Biochemist: How can a small helical binder cover a surface that mixes greasy side chains with charged and polar groups, without burying any of those groups unpaired? Our target is a bacterial periplasmic protein, or possibly one domain of it.

Target: MKKLSSIFLALSISLIASETQTRTGTFPEKEMKTQNKEIAQMVAKEISSTLPQIIDKYTTLSSVKNNDTTLVYTFEINTGVKSDETVQKEDRTRMKQAVTTGICQSSRKFLEAGINTSYVYVSAKTKVRLFQFDIAQKDCPTNIN

Starting minibinder: EDPKEILKEAVKRFKENFEERKEEAEEEAEDDDDDLMDRIAKVLNIFFEFLEILDEAFDKIIQ

The two are predicted to dock like this:
């Protein structure tokens, strides 16, 4: 409490302007989003310098990019004898559940900070997008419920 | 500590872990090759290890 009345406390108007400089919530949130974007850019750049990375004979990590604060990983997969259409139509309920659980555990700190993730799968032969998983903190189970 | 150097170390650890597991992953894919989704899921377990390494690097960067 600034009592400018006793010592030109008319400066309390000036102190009002001074207090308006310290705004909780506005500055930190914008600064954190900027930091997250810079971190996502740096992550994408460093991983990209080593790509493509063959993971096994069926899967290659071909690209890592950031879209703002979202990290986008692209995998090229060998679909074998299945057509792109067949793979696109397959039920992925079990896989999506496993992927979500694994990502929530493996990238907990990224997700808690607000850096979201996207996992794009394309045909190695045709480059057609087959399916995609988007995982953010809101997709992860909580401990208290 | 330099965030770029922290990330370079994380990527190096991933490549080393991957080379170690590369033969195992190929062998498992051959043994269980009648379902594309199951093969992709097995590969994802290797990728989750990379994500954990990257998550640890992130923690160091924001410190």
């Amino acid at each position: 409490m600034k009592k400018l009345s006793s010592i030109f406390l008319a400066l309390s108007i000036s102190l009002i302007a001074s207090e308006t400089q310290t705004r909780t919530g506005t500055f930190p949130e914008k600064e954190m989003k900027t930091q997250n974007k810079e971190i996502a850019q740096m992550v994408a750049k460093e991983i990209s310098s080593t790509l493509p990375q063959i993971i096994d004979k069926y899967t290659t990590l071909s690209s890592v990019k950031n879209n703002d604060t979202t990290l986008v990983y692209t995998f090229e997969i060998n679909t074998g004898v299945k057509s792109d259409e067949t793979v696109q139509k397959e039920d992925r309920t079990r896989m999506k559940q496993a992927v979500t659980t694994g990502i929530c555990q493996s990238s907990r700190k990224f997700l808690e900070a607000g850096i979201n993730t996207s996992y794009v799968y394309v045909s190695a032969k045709t480059k057609v997008r087959l399916f995609q998983f988007d995982i953010a903190q809101k997709d992860c189970p909580t401990n208290i419920n | 500590e330099d965030p770029k150097e922290i990330l370079k170390e994380a990527v190096k650890r991933f490549k080393e872990n991957f080379e170690e597991r590369k033969e195992e992953a190929e062998e498992e894919a051959e043994d269980d090759d009648d379902d594309l989704m199951d093969r992709i899921a097995k590969v994802l377990n290797i990728f989750f290890e990379f994500l954990e390494i990257l998550d640890e690097a992130f923690d160091k960067i924001i410190q």

Structural biologist: Every structure here, like every gain, loss or tie, is a computational estimate rather than a measurement. Each design modifies the incumbent, the best so far, and is compared with it. Substituted residues are the binder's; the partners they touch are the target's.

Biochemist: Start with E26R, D35P and L54T. E26 has no steady partner, D35 grazes K82, and L54 rests on I47 and F110. Better, worse or a tie?

Structural biologist: Predicted worse. R26 and P35 find no steady partner, and T54 only brushes F110. Threonine may be too short and polar for this greasy patch.

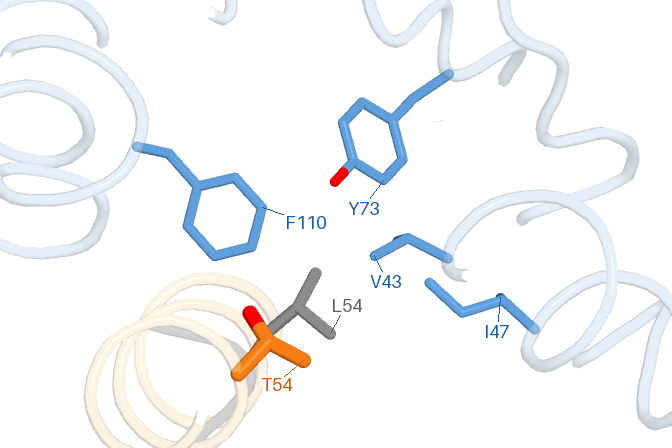
L54T near target V43, I47 and F110, with the old side chain gray, the new one orange and target residues blue. These views use one predicted model apiece and draw its polar contacts as dashes; the text counts only contacts that most of the models share.

Biochemist: E26 is unengaged, E30 grazes K57, and F48 lies against G102 and I103. Do E26Q, E30G and F48A make a better or worse binder?

Structural biologist: A better one in the model, and the new incumbent. Q26 meets D56 and K57, G30 skims K57 and Y58, and A48's backbone hydrogen-bonds to S106. Losing the ring may let the second helix settle closer, though no substitution is isolated.

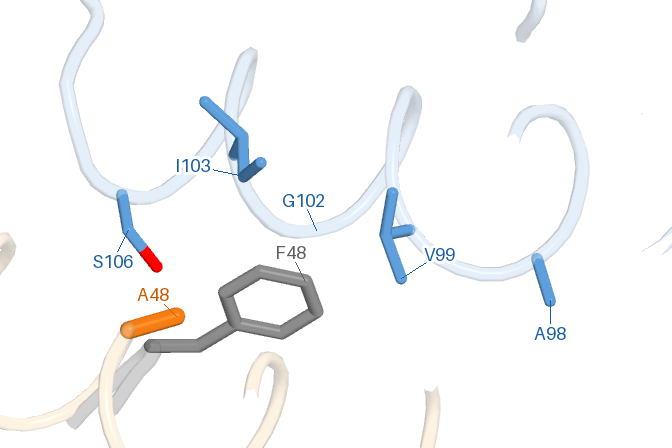
F48A beside target G102, I103 and S106.

Biochemist: Consider V43I, L44G and N45V. V43 touches I55 and T59, L44 sits among F75, V99, I103, Y119 and F133, and N45 hydrogen-bonds to A98's backbone. Is binding raised, lowered or preserved?

Structural biologist: Predicted binding is about preserved, so the incumbent stays. I43 adds D56, V45 leans on A98, and G44's backbone hydrogen-bonds to Y119, perhaps offsetting the lost leucine packing.

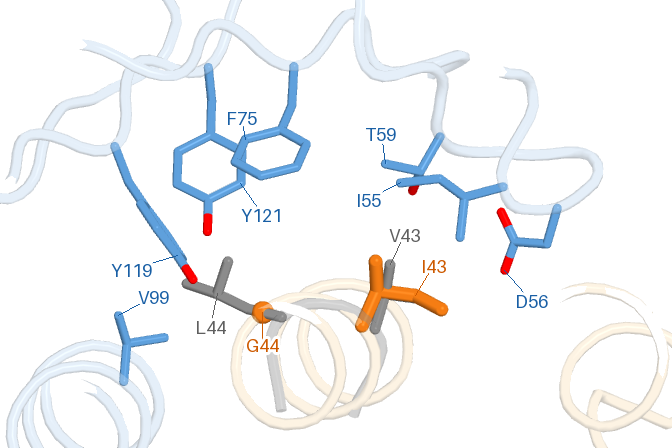
L44G and V43I near target I55, T59, F75 and Y119.

Biochemist: Next come M37F, D55V and I62T. M37 contacts E90, R92, M95 and F131; D55 hydrogen-bonds to the backbone of R108, K109 and F110; I62's backbone bonds to Q35. A weaker or stronger partner?

Structural biologist: Weaker, by prediction. F37 shifts to R94, M95 and A98, and T62 grazes Q35 and I39. V55 touches K109 and F110, but valine cannot accept their backbone hydrogen bonds, a likely cost.

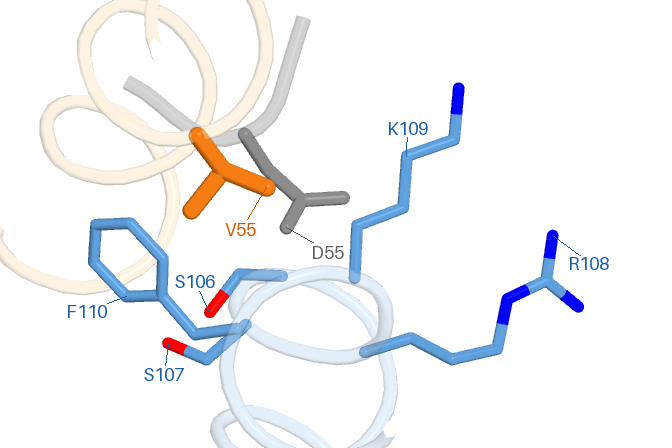
D55V beside target R108, K109 and F110.

Biochemist: I need something at least as good as the incumbent. K4 touches M42, L36 touches T79, K82 and V87, and L51 touches Y73. Does K4M with L36G and L51K clear that bar?

Structural biologist: No, it is predicted to fall far short. No reliable pose emerges, so new contacts are unknown. Burying lysine's charge at 51, or stripping the side chain from 36, could be responsible.

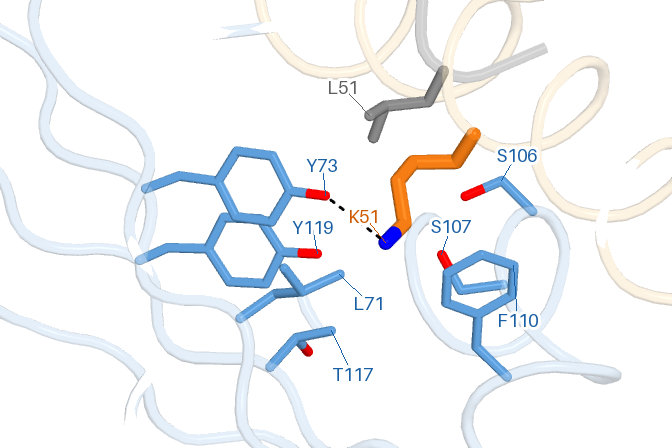
L51K near target Y73, F110 and Y119.

Biochemist: D55 holds that backbone, and D59 forms a salt bridge with K109. How would you tag D55P with D59E?

Structural biologist: Far worse, computationally. E59 keeps the bridge, while P55 merely touches F110. Proline cannot replace the carboxylate's hydrogen bonds and may also distort the helix.

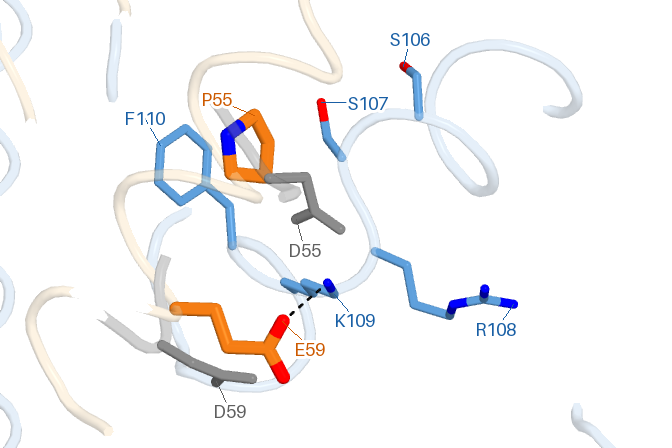
D55P and D59E near target S106, K109 and F110.

Biochemist: Now pair M37F with D55P, replacing the methionine by R92 and F131 and the backbone-bound aspartate. Better or worse?

Structural biologist: Much worse in the prediction. F37 touches E90 and M95, and P55 touches S107 and F110. The missing hydrogen bonds are again the likely cause.

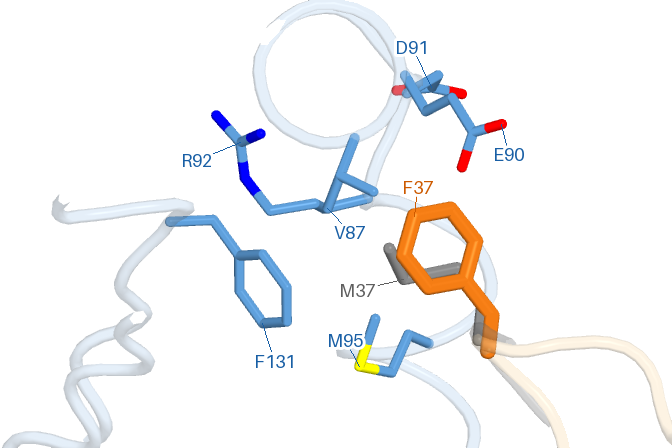
M37F near target E90, R92, M95 and F131.

Biochemist: Consider L44G with D55P, changing the leucine against F75 and Y119 and the same aspartate. What happens to binding?

Structural biologist: Predicted binding drops sharply. G44 only skims V99, Y119 and Y121, and P55 rests on S107 and F110 without hydrogen bonds. L44G has appeared in a tie, so proline is the stronger suspect.

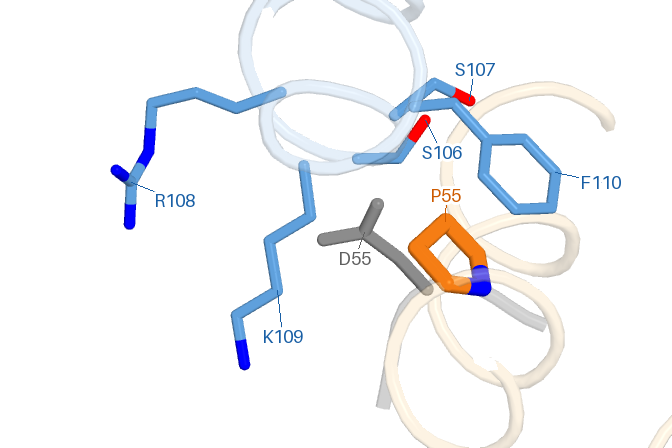
D55P beside target S107, K109 and F110.

Biochemist: What about M37F, L44G and F50A? M37 lies by R92 and M95, L44 by F75 and Y119, and F50 on I47. Weaker or stronger?

Structural biologist: Stronger, the model suggests, and all three carry forward. F37 spreads across V87, E90, D91, R92, M95 and F131, while G44's backbone bonds to Y119. A50 loses contact, but binder F14 now reaches I47. Less bulk may improve seating, though the credit cannot be divided.

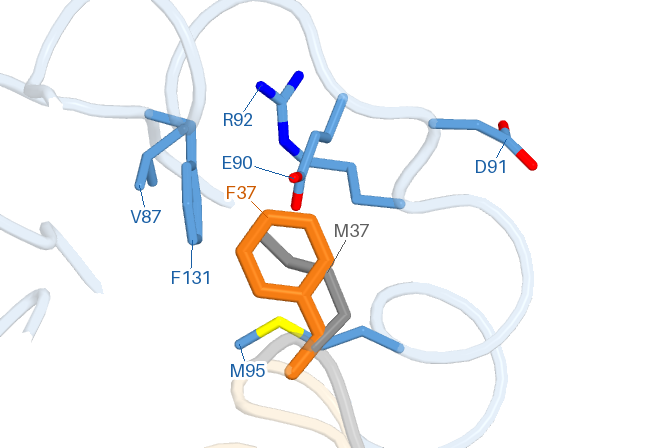
M37F among target V87, R92, M95 and F131.

Biochemist: I40 meets I77, M95 and Y121, D55 holds the backbone, and D59 pairs with K109. Does I40L with D55P and D59E at least match the incumbent?

Structural biologist: No, it is computed to fall short. L40 loses Y121, and E59 keeps its bridge. P55 still touches S107, K109 and F110, but packing apparently cannot replace hydrogen bonds.

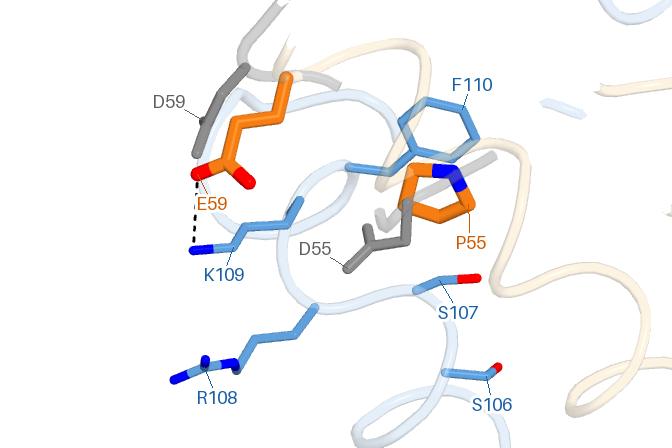
D55P and D59E near target S107, K109 and F110.

Biochemist: Tag L7I with F37D. L7 touches M42 and V43, and F37 covers the patch around R92 and M95.

Structural biologist: Predicted better, making it the incumbent. I7 adds I39. D37 keeps M95 and forms a salt bridge with R92, despite the like charge of nearby E90. That pairing may repay the lost ring, although L7I could also contribute.

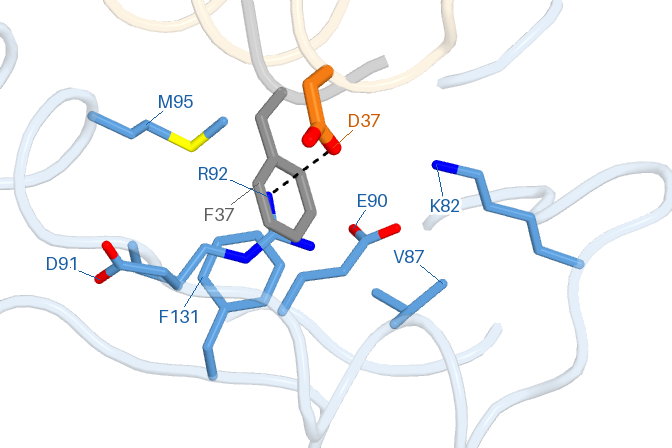
F37D near target E90, R92 and M95.

Biochemist: D37 pairs with R92, and F58 nestles against K109, F110, A113 and I115. Do D37F and F58Y improve the binder or worsen it?

Structural biologist: Neither; it stays comparable in the model, and the incumbent remains. F37 regains broad packing without the bridge. Binder Y58 keeps the ring's contacts, adds I39 and hydrogen-bonds to N36. The effects might cancel, or both be small.

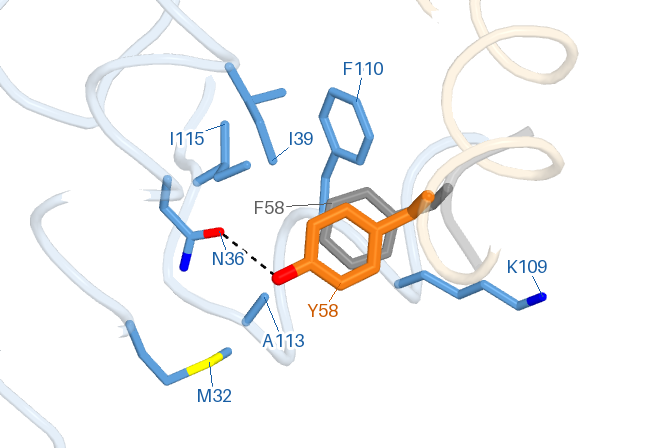
F58Y near target N36, I39 and F110.

Biochemist: Consider L36M and D55P. L36 touches target Y58 and T79, while D55 still holds the backbone around K109. Is binding raised, lowered or preserved?

Structural biologist: Lowered, by prediction. M36 keeps its partners and adds K82, so the likelier cause is P55, which touches S107 and F110 without hydrogen bonding.

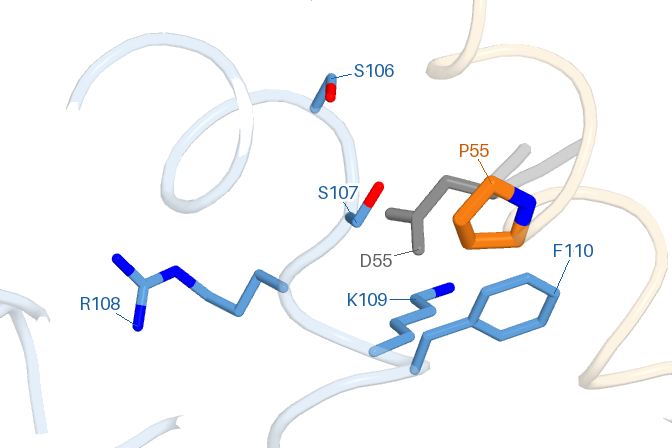
D55P near target S107, K109 and F110.

Biochemist: Next are I40L, F58A and Q63N. I40 contacts I77, M95, Y121 and F131, F58 occupies the site by A113, and Q63 is unengaged. Weaker or stronger?

Structural biologist: The modelled binding is weaker. L40 loses both aromatic partners, A58 keeps only F110, and N63 stays unengaged. Either loss of hydrophobic packing could explain it.

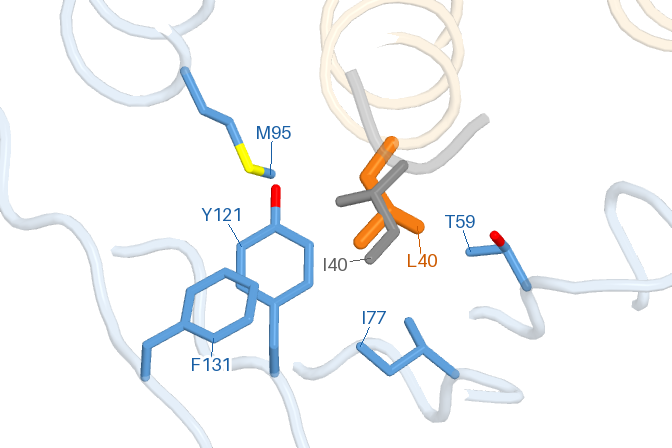
I40L among target I77, M95, Y121 and F131.

Biochemist: K15 hydrogen-bonds to S49, T50 and E46's backbone, D34 has no steady partner, and D55 has its backbone bonds. Does K15L with D34V and D55P meet the incumbent's standard?

Structural biologist: No, the prediction is far below it. L15 only rests on T50, V34 is unengaged, and P55 touches S107 and F110. Both helices lose hydrogen bonds to the target, probably compounding the cost.

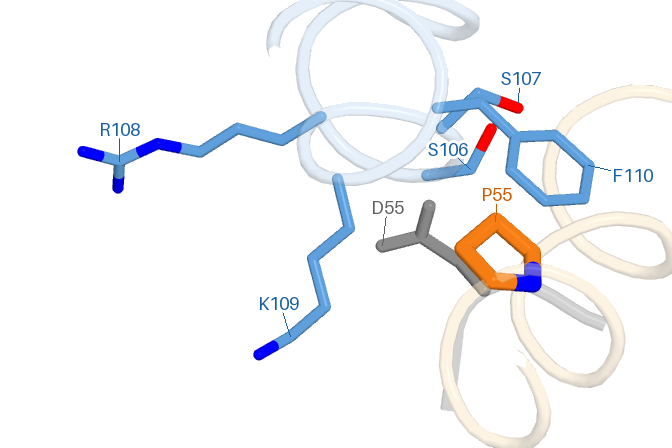
D55P next to target R108, K109 and F110.

Biochemist: F58 sits against K109, F110, A113 and I115, and I62 touches R23. Which tag suits F58M with I62W?

Structural biologist: Predicted far worse. M58 touches just I39 and F110, while W62 lands on A113. Flexible methionine may fill the site less well than a flat ring, and the tryptophan may crowd it.

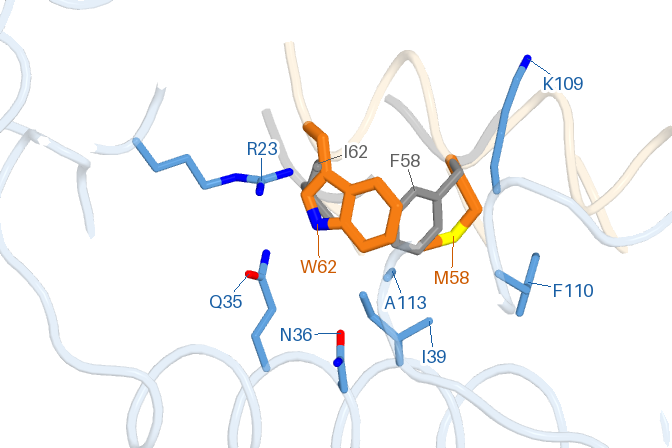
F58M and I62W near target I39, F110 and A113.

Biochemist: D33 grazes target K57 and Y58, L54 rests on F110, and F58 lies beside it. Do D33F, L54H and F58W give a better or worse binder?

Structural biologist: A much worse one, as modelled. F33 skims target Y58, H54 touches V43 and F110, and W58 keeps the ring's partners and adds I39. These contacts don't explain the drop; histidine's polarity or tryptophan's bulk might.

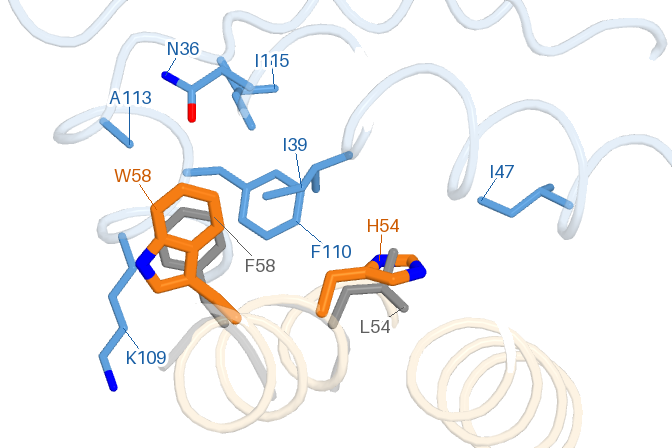
F58W and L54H near target I39, F110 and I115.

Biochemist: Consider K8R and F47Y. K8 touches E46, and F47 sits among L61, Y73, F75 and Y119. Which way does binding go?

Structural biologist: Predicted binding falls steeply, although R8 gains a salt bridge with E46. Y47 hydrogen-bonds to Q53 and touches I55 and L61, but loses its aromatic neighbours. The hydroxyl probably pulls the ring out of its pocket.

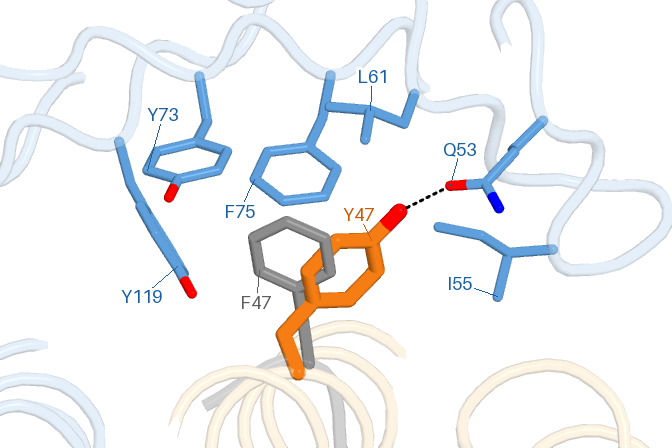
F47Y near target Q53, Y73, F75 and Y119.

Biochemist: N45 now has no steady partner, and F58 contacts K109, F110, A113 and I115. Is N45V with F58Y weaker or stronger?

Structural biologist: Stronger in the prediction, so both are kept. V45 rests on A98, and binder Y58 adds I39 and a hydrogen bond to N36. Here a hydroxyl finds a partner without costing the ring its packing. Each substitution has also appeared in a tie, so neither earns sole credit.

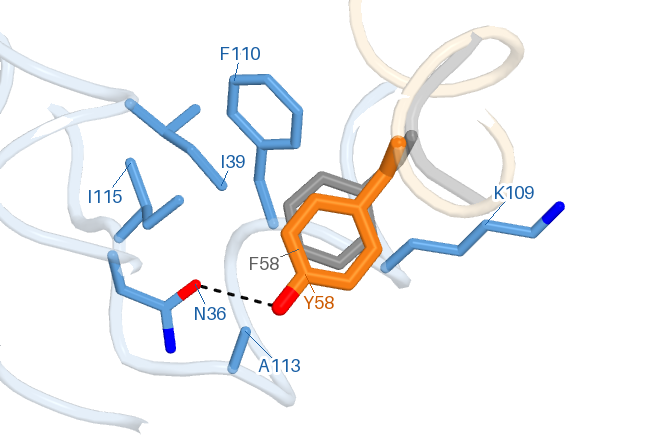
F58Y beside target N36, I39, F110 and A113.

Biochemist: Which design is best overall?

Structural biologist: That last one, predicted to be far better than the start, with a confidently modelled interface. It carries L7I, E26Q, E30G, M37D, L44G, N45V, F48A, F50A and F58Y.

Final sequence: EDPKEIIKEAVKRFKENFEERKEEAQEEAGDDDDDLDDRIAKVGVIFAEALEILDEAYDKIIQ

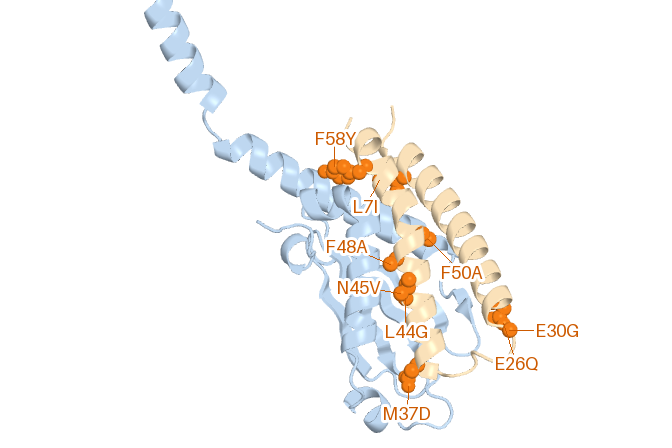
The final complex, with the target pale blue, the binder pale orange and side chains differing from the start as orange spheres.

Biochemist: So what does this target want from a binder?

Structural biologist: The predictions favor a second helix anchored by aspartate at 55, hydrogen-bonded to the target's backbone at K109 and F110, with an acid at 59 pairing with K109. They favor phenylalanine at 47 in the aromatic pocket, and tyrosine or phenylalanine at 58. Isoleucine at 40 and leucines at 36, 51 and 54 supply hydrophobic packing, while the first helix covers target M42, V43 and I47 through positions 7, 11 and 14.

Small residues suit 44, 48 and 50, valine suits 45, and 37 accepts an aspartate or a ring beside target R92. Since substitutions came in groups, these preferences are inferences. The predictions argue against proline or valine at 55, tyrosine at 47, polar or charged residues at 51 and 54, and alanine, methionine or tryptophan at 58.